Antibody Fv variants against a polyketide cyclase

The target is a polyketide cyclase from Actinomycetes.

Target sequence: MTVLHTTFTLERTYPAAPERVFAAWSDPAAKARWFVPDGTHGLDFRVGGTETVDARGPDGTMLSVVSTYHDIVPDQRIVYSTTLSGGQALATVSVTTVELQEEGEGTRLVLTEQGTFLDGAEKPEWREQGTGDWLDRLGDALK

Starting Fv, with VH and VL each numbered sequentially: VH: QVQLVQSGAEVKKPGASVKVSCKAFGYTFTDSAIHWVRQAPGQGLEWVGWIDPDDGETNYAQKFQGRVTMTRDTSISTAYMELSRLRSDDTAVYYCARLVSFTSDKSIWGQGTMVTVSS VL: DIQMTQSPSSVSASVGDRVTIACRASESWLSIFNWYQQRPGKAPQLLIYAADKLASGVPSRFSGSGSGTDFTLTINSLQPEDFATYYCQQYRFGIATFGGGTKLEIK

The two are predicted to dock like this:
């Protein structure tokens, strides 16, 4: 049995005002398009609200991603925690902070995530790479 | 020990249907989804879909929606794939398989079933 | 739609060579990446699972690497039995997708 702890920070600049970047996160239809374009996604964007992504694994076991929102400062900051589970087994617990700062006519986004990875079910380097990939998809959606 | 055994070769005319069987041995049939993958002569592997034998739920590749039906009979540990309105380009070897999961490295493939569609 | 781009489509090599095969997926989050070997007339056999883990009984001259959307299969010191076709495969959100295959031929 193993436990790993990680922290990473990713940064992106988007050619959109902070209000537009925030709206792409806060609006369920918008977020579903860039975050999970081919999966089942639910979002209740409020403090205490949840976000869900569900997928069936290759053996029929459900993979479940559940986030809970803890702090929301409009156009500026979003803080949430996330669990990743397969069947009944917890794989990862993480806390993520998204910060938006006006930068010229665009936005500088800084994402910081701290994660606890259990028993090698998910690899931390894959989490960082995957997070970067969907931040790039967010950029594409803002064009 | 763990084994998937498929039904024998089939020759069909365009417009007909074919039903291929896949019998599981050496494990609890309802514990893992059965995938179907085909391979036309000289071509690559093409995923057709899966069935979860536990609840009968299915998911089909978009290309096969409306033409493929996957079923199972848990009393004889057998999965089935039926492909209707056959065309000559459906000529292929059809495999059933268990694919690896997040928690298991076990991948088991049936021996394949050749389906030939010719007029 | 998930797209898997596998390259090259074929490669000629000699016994003892090092061969690298690449695979790129259009999407990567919540996915499993695998490599299969298929000898002529046989069903595919699992070679690498979860990007970099050798399946049981696979020689250590095979290795997998990569993350996100970019994955490679490397064969160090090619042997006669390695002349086969290789497929990458991704499973994501209920869909399995295979690469187009790489046929490894003797030079």
């Amino acid at each position: 049995m193993t436990v790993l702890h990680t922290t990473f920070t990713l940064e992106r600049t988007y050619p959109a005002a902070p209000e537009r970047v925030f709206a792409a996160w806060s609006d369920p239809a918008a977020k579903a398009r860039w975050f999970v374009p081919d999966g089942t996604h639910g979002l209740d964007f409020r403090v205490g609200g949840t976000e869900t992504v569900d997928a069936r694994g290759p053996d029929g076991t459900m993979l479940s991603v559940v986030s809970t929102y803890h702090d929301i400062v409009p156009d500026q900051r979003i803080v949430y925690s996330t669990t990743l589970s397969g069947g009944q087994a917890l794989a990862t617990v993480s806390v993520t902070t998204v910060e938006l700062q006006e930068e010229g006519e665009g936005t500088r986004l800084v994402l910081t995530e701290q994660g606890t990875f259990l028993d090698g079910a998910e690899k931390p380097e894959w989490r960082e790479q995957g997070t970067g990939d969907w931040l790039d998809r967010l950029g594409d959606a803002l064009k | 020990q763990v084994q998937l055994v498929q039904s024998g070769a089939e020759v069909k005319k365009p417009g007909a249907s074919v039903k291929v069987s896949c019998k599981a041995f050496g494990y609890t049939f309802t514990d893992s989804a059965i995938h179907w993958v085909r391979q036309a002569p000289g071509q690559g592997l093409e995923w057709v879909g899966w069935i979860d034998p536990d609840d009968g739920e299915t998911n089909y590749a978009q290309k096969f929606q409306g033409r493929v039906t996957m079923t199972r009979d848990t009393s004889i540990s057998t999965a089935y794939m039926e492909l209707s309105r056959l065309r000559s380009d459906d000529t292929a070897v059809y495999y059933c398989a268990r694919l690896v999961s997040f928690t298991s490295d076990k991948s088991i493939w049936g021996q394949g079933t050749m389906v030939t569609v010719s007029s | 739609d998930i797209q898997m781009t596998q390259s090259p489509s074929s490669v000629s090599a000699s016994v003892g060579d090092r061969v690298t095969i690449a695979c790129r997926a259009s999407e990567s989050w919540l996915s499993i990446f695998n490599w299969y070997q298929q000898r002529p007339g046989k069903a595919p056999q699992l070679l690498i699972y979860a990007a970099d883990k050798l399946a049981s009984g696979v020689p250590s001259r095979f290795s997998g690497s990569g993350s996100g959307t970019d994955f490679t299969l490397t064969i160090n010191s090619l042997q006669p039995e390695d002349f086969a076709t290789y497929y990458c495969q991704q499973y994501r959100f209920g869909i399995a997708t295979f690469g187009g295959g790489t046929k490894l031929e003797i030079k």

All structures here are computed, as is every verdict on whether a change strengthens, weakens or preserves binding; nothing is measured.

1. What happens with phenylalanine in place of VL Trp29, in CDR-L1? The change is expected to hurt binding badly. In the starting design, the tryptophan rests against a hydrophobic patch formed by the target's Phe35, Val53 and Val65. With phenylalanine, the Fv cannot be placed on the target with confidence. Both side chains are aromatic, so the likely lesson is that this patch needs the breadth of the two-ring indole. The starting design remains the running best.

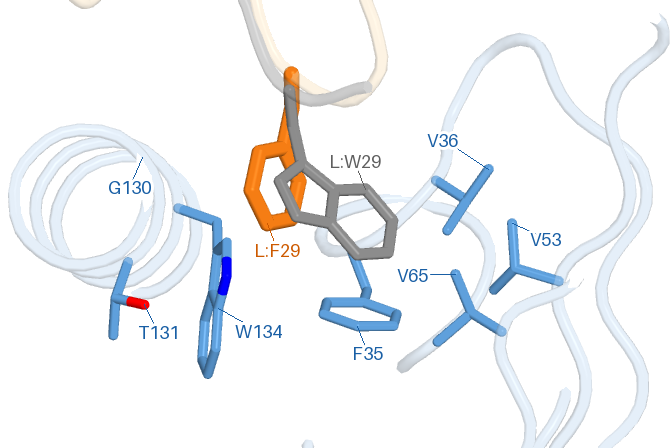
Phenylalanine (orange) in place of VL Trp29 (gray), overlaid on the earlier pose, with target residues in blue, including Phe35, Val53 and Val65. Only one of the repeated predictions is pictured each time, with dashes for its possible hydrogen bonds; the text follows the consensus of the predictions, so the two can differ.

2. How does glutamate in place of VH Ser101, in CDR-H3, fare? It is expected to hurt a great deal, and it is dropped. The serine lies against the target's Pro58 and Asp59, while the variant has no reliable bound arrangement. Glutamate would bring a negative charge close to Asp59, making repulsion a plausible cause.

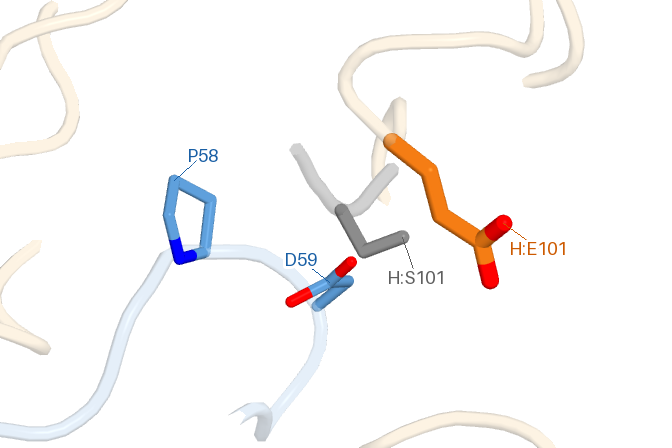
Glutamate in place of VH Ser101, with the target's Pro58 and Asp59.

3. What about arginine in place of VL Asp52, in CDR-L2? This charge reversal is expected to hurt severely, so the aspartate stays. Asp52 forms a salt bridge with the target's Lys123, and no trustworthy complex emerges once it is replaced. Arginine would set two positive groups side by side, presumably turning an attraction into a repulsion while also demanding more room.

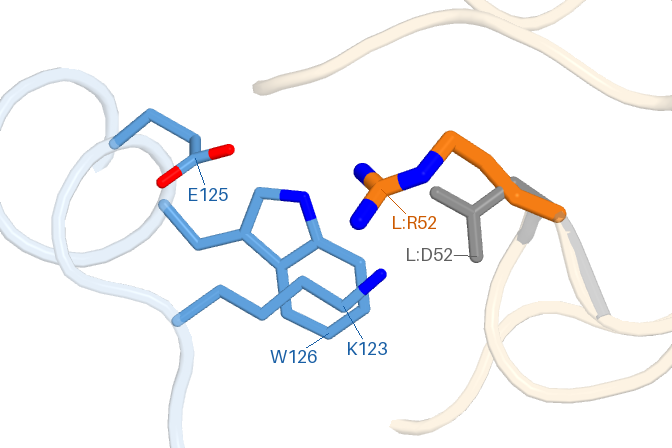
Arginine in place of VL Asp52, overlaid on the earlier pose, with the target's Lys123, Glu125 and Trp126.

4. Does lysine in place of VH Asp31, in CDR-H1, make a difference? It is expected to hurt, and it is not kept. The aspartate only grazes the target's Asp59, and the lysine variant's position on the target is uncertain. A positive charge near an acidic residue might seem favorable, so the contacts do not explain this result.

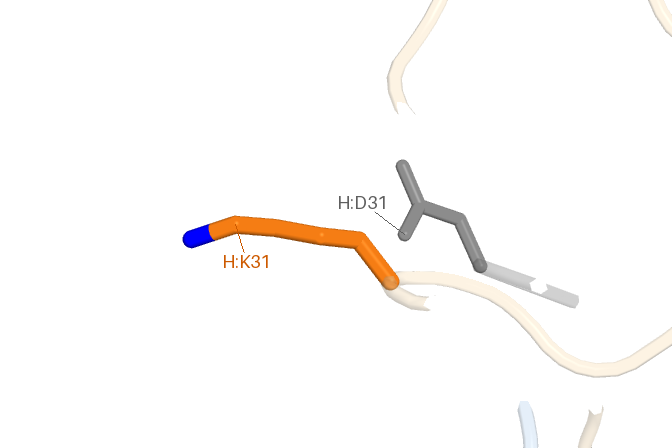
Lysine in place of VH Asp31, with no target residue near enough to be drawn.

5. What does glutamate do in place of VL Arg92, in CDR-L3? The swap is expected to hurt, leaving the running best as it is. The arginine has mixed surroundings: it makes a salt bridge with the target's Asp38 but also sits near the target's positively charged Arg137. Glutamate could ease the second relationship while spoiling the first. There is no dependable pose to inspect, but the outcome suggests that pairing with Asp38 matters more.

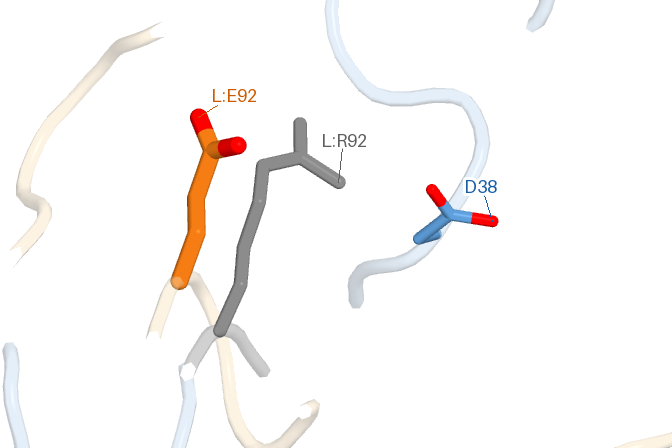
Glutamate in place of VL Arg92, with the target's Asp38.

6. How does the Fv respond to aspartate in place of VL Ser28, in CDR-L1? This change is expected to hurt sharply, and serine is retained. The serine makes a hydrogen bond to the target's Asp133, whereas the variant finds no convincing fit. A serine hydroxyl can donate a hydrogen bond to a carboxylate. A charged aspartate side chain cannot, and it probably repels Asp133 as well.

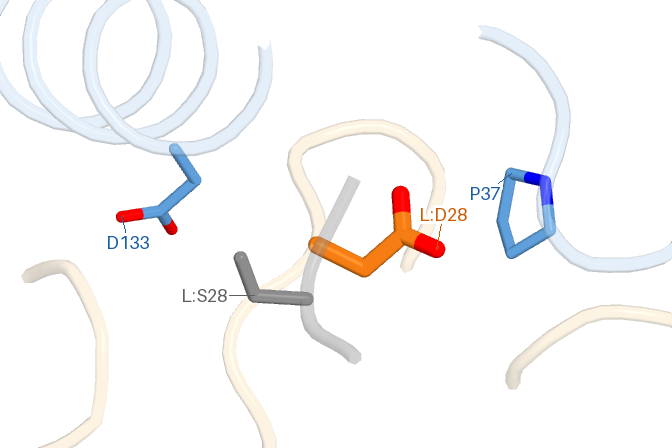
Aspartate in place of VL Ser28, with the target's Pro37 and Asp133.

7. What follows from phenylalanine in place of VL Tyr91, in CDR-L3? Binding is expected to stay about the same. The tyrosine hydrogen-bonds to the backbone of the target's Arg56 and Gly57 and presses against Gly57 and Pro58. Phenylalanine, which lacks the hydroxyl, loses the hydrogen bonds but preserves the packing. The ring therefore seems to do most of the work, perhaps because the bonds only repay the cost of taking polar groups out of water. With no clear gain, the running best keeps tyrosine.

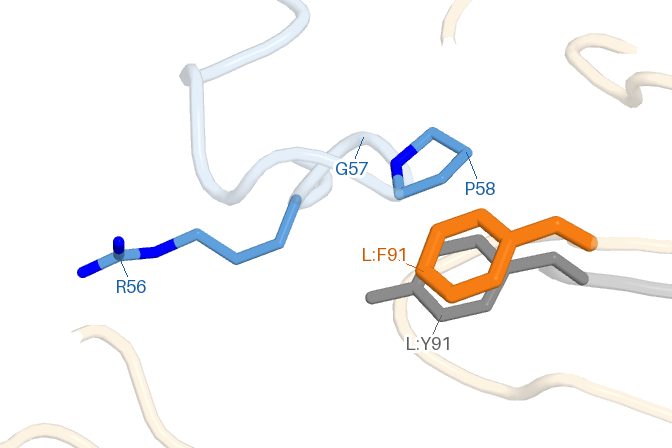
Phenylalanine in place of VL Tyr91, with the target's Arg56, Gly57 and Pro58.

8. And aspartate in place of VH His35, in CDR-H1? That is expected to hurt greatly, so histidine stays. His35 hydrogen-bonds to the backbone of the target's Pro58, and without it the complex cannot be modelled reliably. Proline's backbone offers only a carbonyl oxygen, which needs a donor as its partner. Histidine can be one, while the shorter, negatively charged aspartate would likely leave that oxygen unsatisfied.

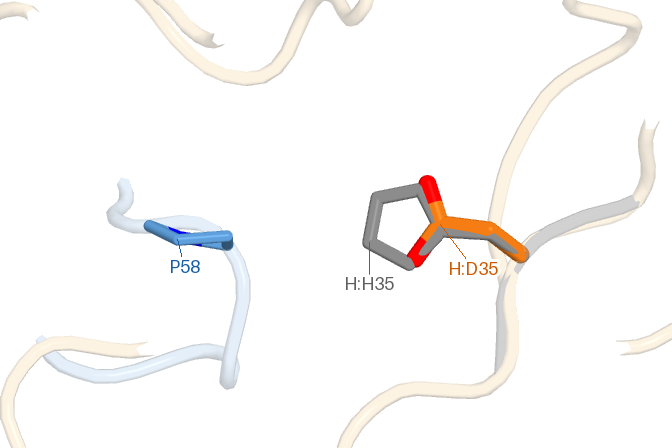
Aspartate in place of VH His35, overlaid on the earlier pose, with the target's Pro58.

9. What is the effect of asparagine in place of VL Arg92? It is expected to hurt and is set aside. A neutral amide removes both the salt bridge to the target's Asp38 and the like-charge encounter with Arg137, and the resulting pose is uncertain. Since neutral and acidic replacements both fall short, the simplest reading is that arginine's long, positive reach toward Asp38 is useful in itself.

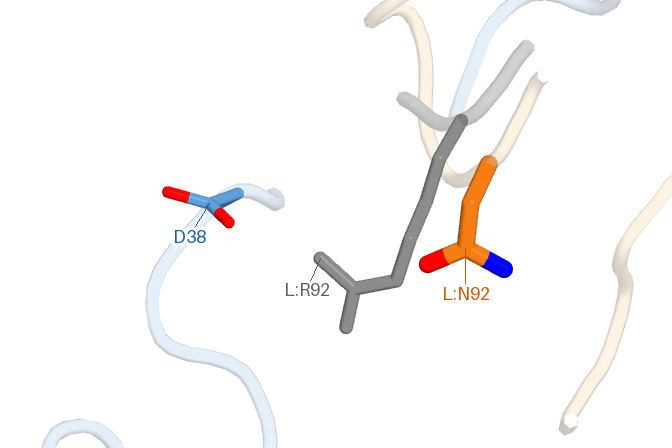
Asparagine in place of VL Arg92, with the target's Asp38.

10. How does valine do in place of VL Tyr91? Valine is expected to hurt a lot, and the running best is unchanged. The tyrosine lies along the target's Gly57 and Pro58 and bonds to the nearby backbone, but the variant yields no firm placement. Phenylalanine is tolerated here, so losing the hydroxyl is unlikely to be the problem. More probably, a short, branched side chain cannot cover the surface that a flat ring does.

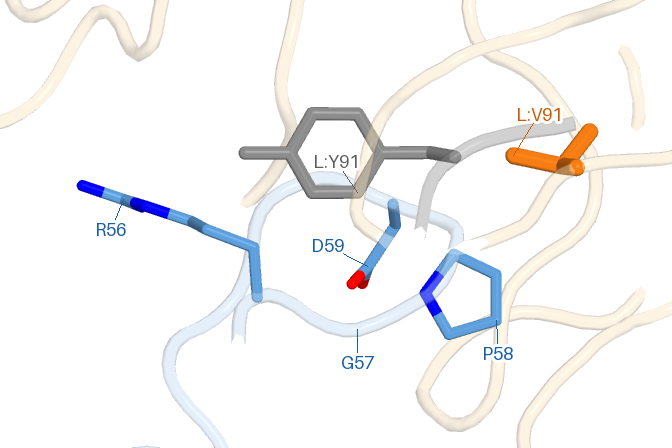
Valine in place of VL Tyr91, with the target's Arg56, Gly57, Pro58 and Asp59.

11. What comes of tryptophan in place of VH Phe102, in CDR-H3? This change is expected to help, and the variant becomes the running best. Phenylalanine packs only against the target's Leu63. Tryptophan keeps that contact and extends to Ser85, Gly86 and Ala121, although neighboring VH Ser101 loses touch with the target's Asp59. Small target residues can let a broad ring come close, and the extra surface covered probably accounts for the gain.

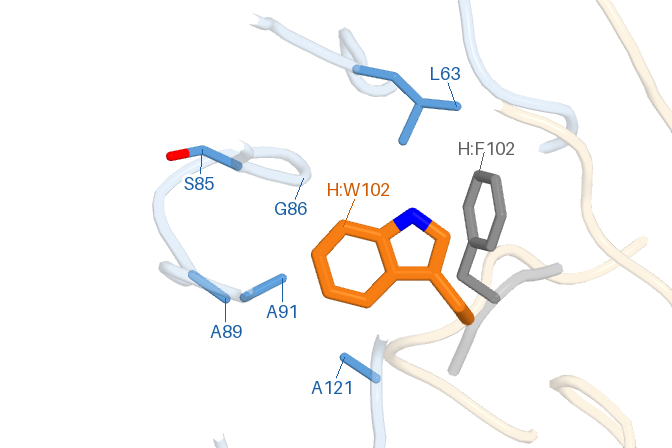
Tryptophan in place of VH Phe102, with target residues including Leu63, Ser85, Gly86 and Ala121.

12. Does asparagine in place of VH Leu99, also in CDR-H3, alter the picture? Compared with the new running best, it is expected to hurt badly and is discarded. The leucine only brushes the target's Pro58 and Asp59, yet the variant has no credible bound pose. Such light contacts do not explain so large a loss. One possibility is that leucine supports the shape of its own loop in a way that a polar residue cannot.

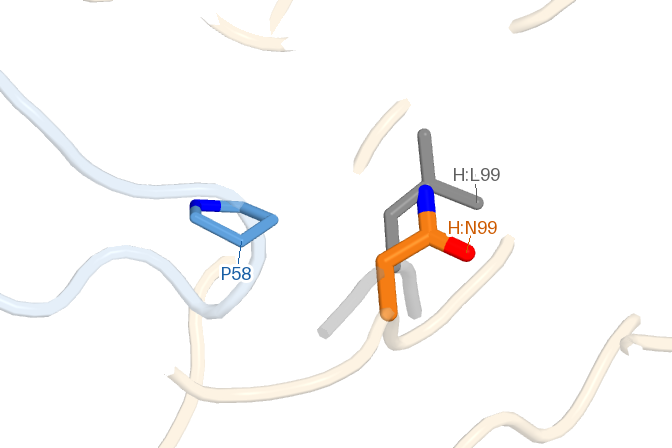
Asparagine in place of VH Leu99, with the target's Pro58.

13. What happens with asparagine in place of VL Tyr91? The change is expected to hurt severely, so tyrosine stays. In the running best, Tyr91 hydrogen-bonds to the backbone of the target's Arg56 and sits against Gly57 and Pro58. Where the variant would sit is unclear. Asparagine can make hydrogen bonds but has no ring, and together with the phenylalanine and valine results, this points to aromatic packing as the main need at this position.

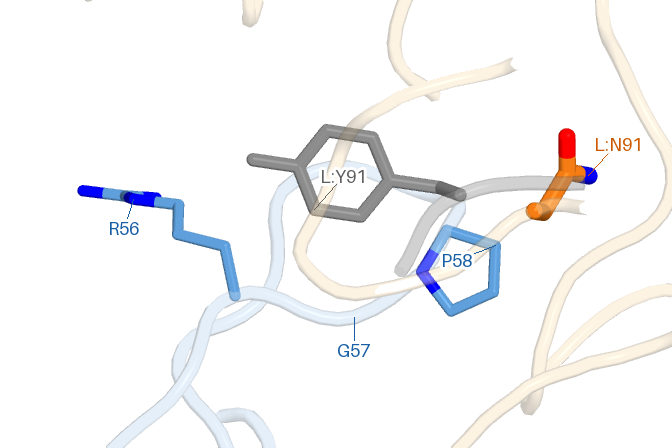
Asparagine in place of VL Tyr91, with the target's Arg56, Gly57 and Pro58.

14. How about arginine in place of VL Phe93, in CDR-L3? It is expected to hurt and is not carried forward. The phenylalanine spreads across the target's Val36, Asp38, Gly39 and Ala55. Arginine gains a salt bridge with Asp38 and still touches Gly39, but gives up Val36 and Ala55. Elsewhere, VH Ser101 loses its contact with the target's Pro58. The new charge pair apparently does not make up for the lost nonpolar packing.

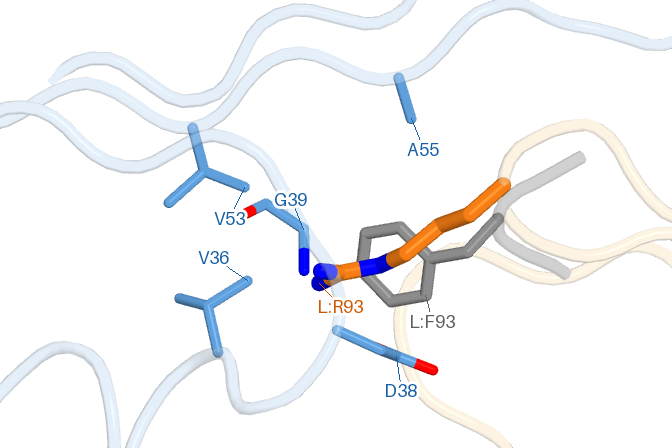
Arginine in place of VL Phe93, with target residues including Val36, Asp38, Gly39 and Ala55.

15. What does phenylalanine do in place of VH Ala33, in CDR-H1? It is expected to help, and it joins VH Trp102 in the running best. The alanine makes a backbone-to-backbone hydrogen bond with the target's Asp59. Phenylalanine preserves that bond and adds packing against Arg56, Asp59 and Gly60. In exchange, VH Trp50 no longer leans on the target's Arg56, and VL Gly66 loses a backbone hydrogen bond to the target's Trp126. Covering this stretch of the target with a ring appears to outweigh both losses.

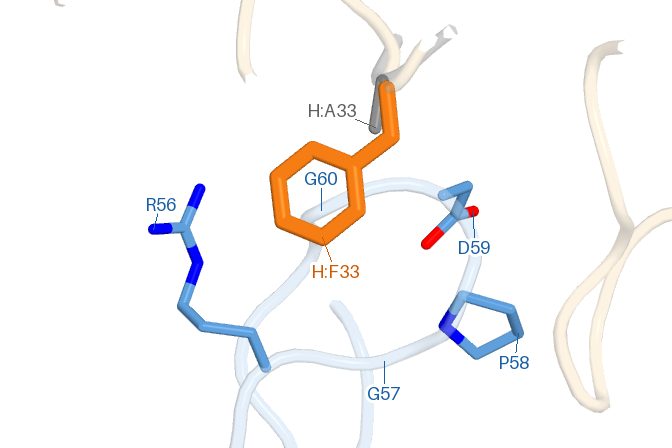
Phenylalanine in place of VH Ala33, with the target's Arg56 through Gly60.

16. How does methionine fare in place of VH Ser101? The change is expected to help and is taken into the running best. By now the serine packs only against the target's Pro58, whereas methionine reaches Pro58, Asp59, Thr61, Leu63 and Gly86. Meanwhile VH Trp102 gives up a contact with the target's Leu84, and VL Thr69 loses its hydrogen bonds to the target's Gln129. A long, flexible, uncharged side chain seems to suit this spot. Glutamate offers length too, so its poor showing on the starting design plausibly comes from its charge.

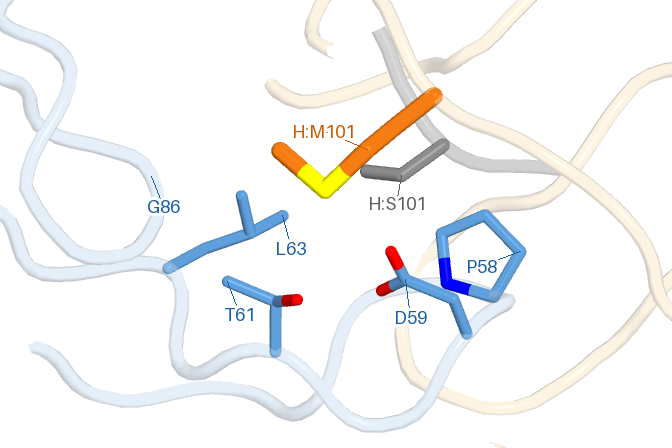
Methionine in place of VH Ser101, with the target's Pro58, Asp59, Thr61, Leu63 and Gly86.

The best design overall carries three changes, all in VH: phenylalanine in place of Ala33, methionine in place of Ser101 and tryptophan in place of Phe102. It is predicted to bind far better than the starting Fv, and its interface is modelled with confidence.

Final Fv: VH: QVQLVQSGAEVKKPGASVKVSCKAFGYTFTDSFIHWVRQAPGQGLEWVGWIDPDDGETNYAQKFQGRVTMTRDTSISTAYMELSRLRSDDTAVYYCARLVMWTSDKSIWGQGTMVTVSS VL: DIQMTQSPSSVSASVGDRVTIACRASESWLSIFNWYQQRPGKAPQLLIYAADKLASGVPSRFSGSGSGTDFTLTINSLQPEDFATYYCQQYRFGIATFGGGTKLEIK

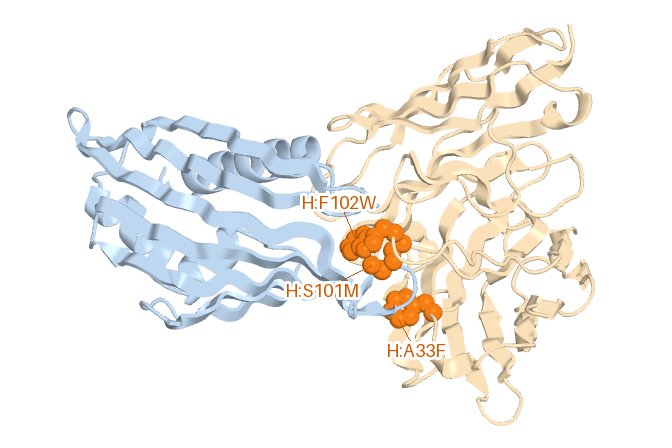
The whole final complex, with the target in pale blue, the Fv in pale orange and the side chains that differ from the start as orange spheres.

What does this target want from a binder? The predictions favor broad, uncharged side chains around its stretch from Arg56 to Leu63. That means an aromatic ring at VH 33, methionine at VH 101, and tryptophan at VH 102, which also reaches the target's Gly86, Ala91 and Ala121. VL 91 can be tyrosine or phenylalanine, laid against the target's Gly57 and Pro58. On the neighboring surface, the predictions favor keeping VL Trp29 by the target's Val36 and Val65, and VL Phe93 by its Gly39 and Ala55.

They also favor matched polar partners around that packing: a hydrogen-bond donor at VH 35 for the backbone of the target's Pro58, an acid at VL 52 for its Lys123, and arginine at VL 92 for its Asp38. VH Asp52 and VH Glu57 pair with the target's Arg56 in the final model, though no trial tests them.

The predictions argue against acids at VH 35, VH 101 and VL 28, against reversing the charge at VL 52 or VL 92, and against shrinking VL Trp29 or giving up the rings at VL 91 and VL 93, even when a salt bridge is gained. They also favor keeping VH Asp31 and VH Leu99 over the replacements tried, a reminder that a residue with little target contact is not necessarily free to change.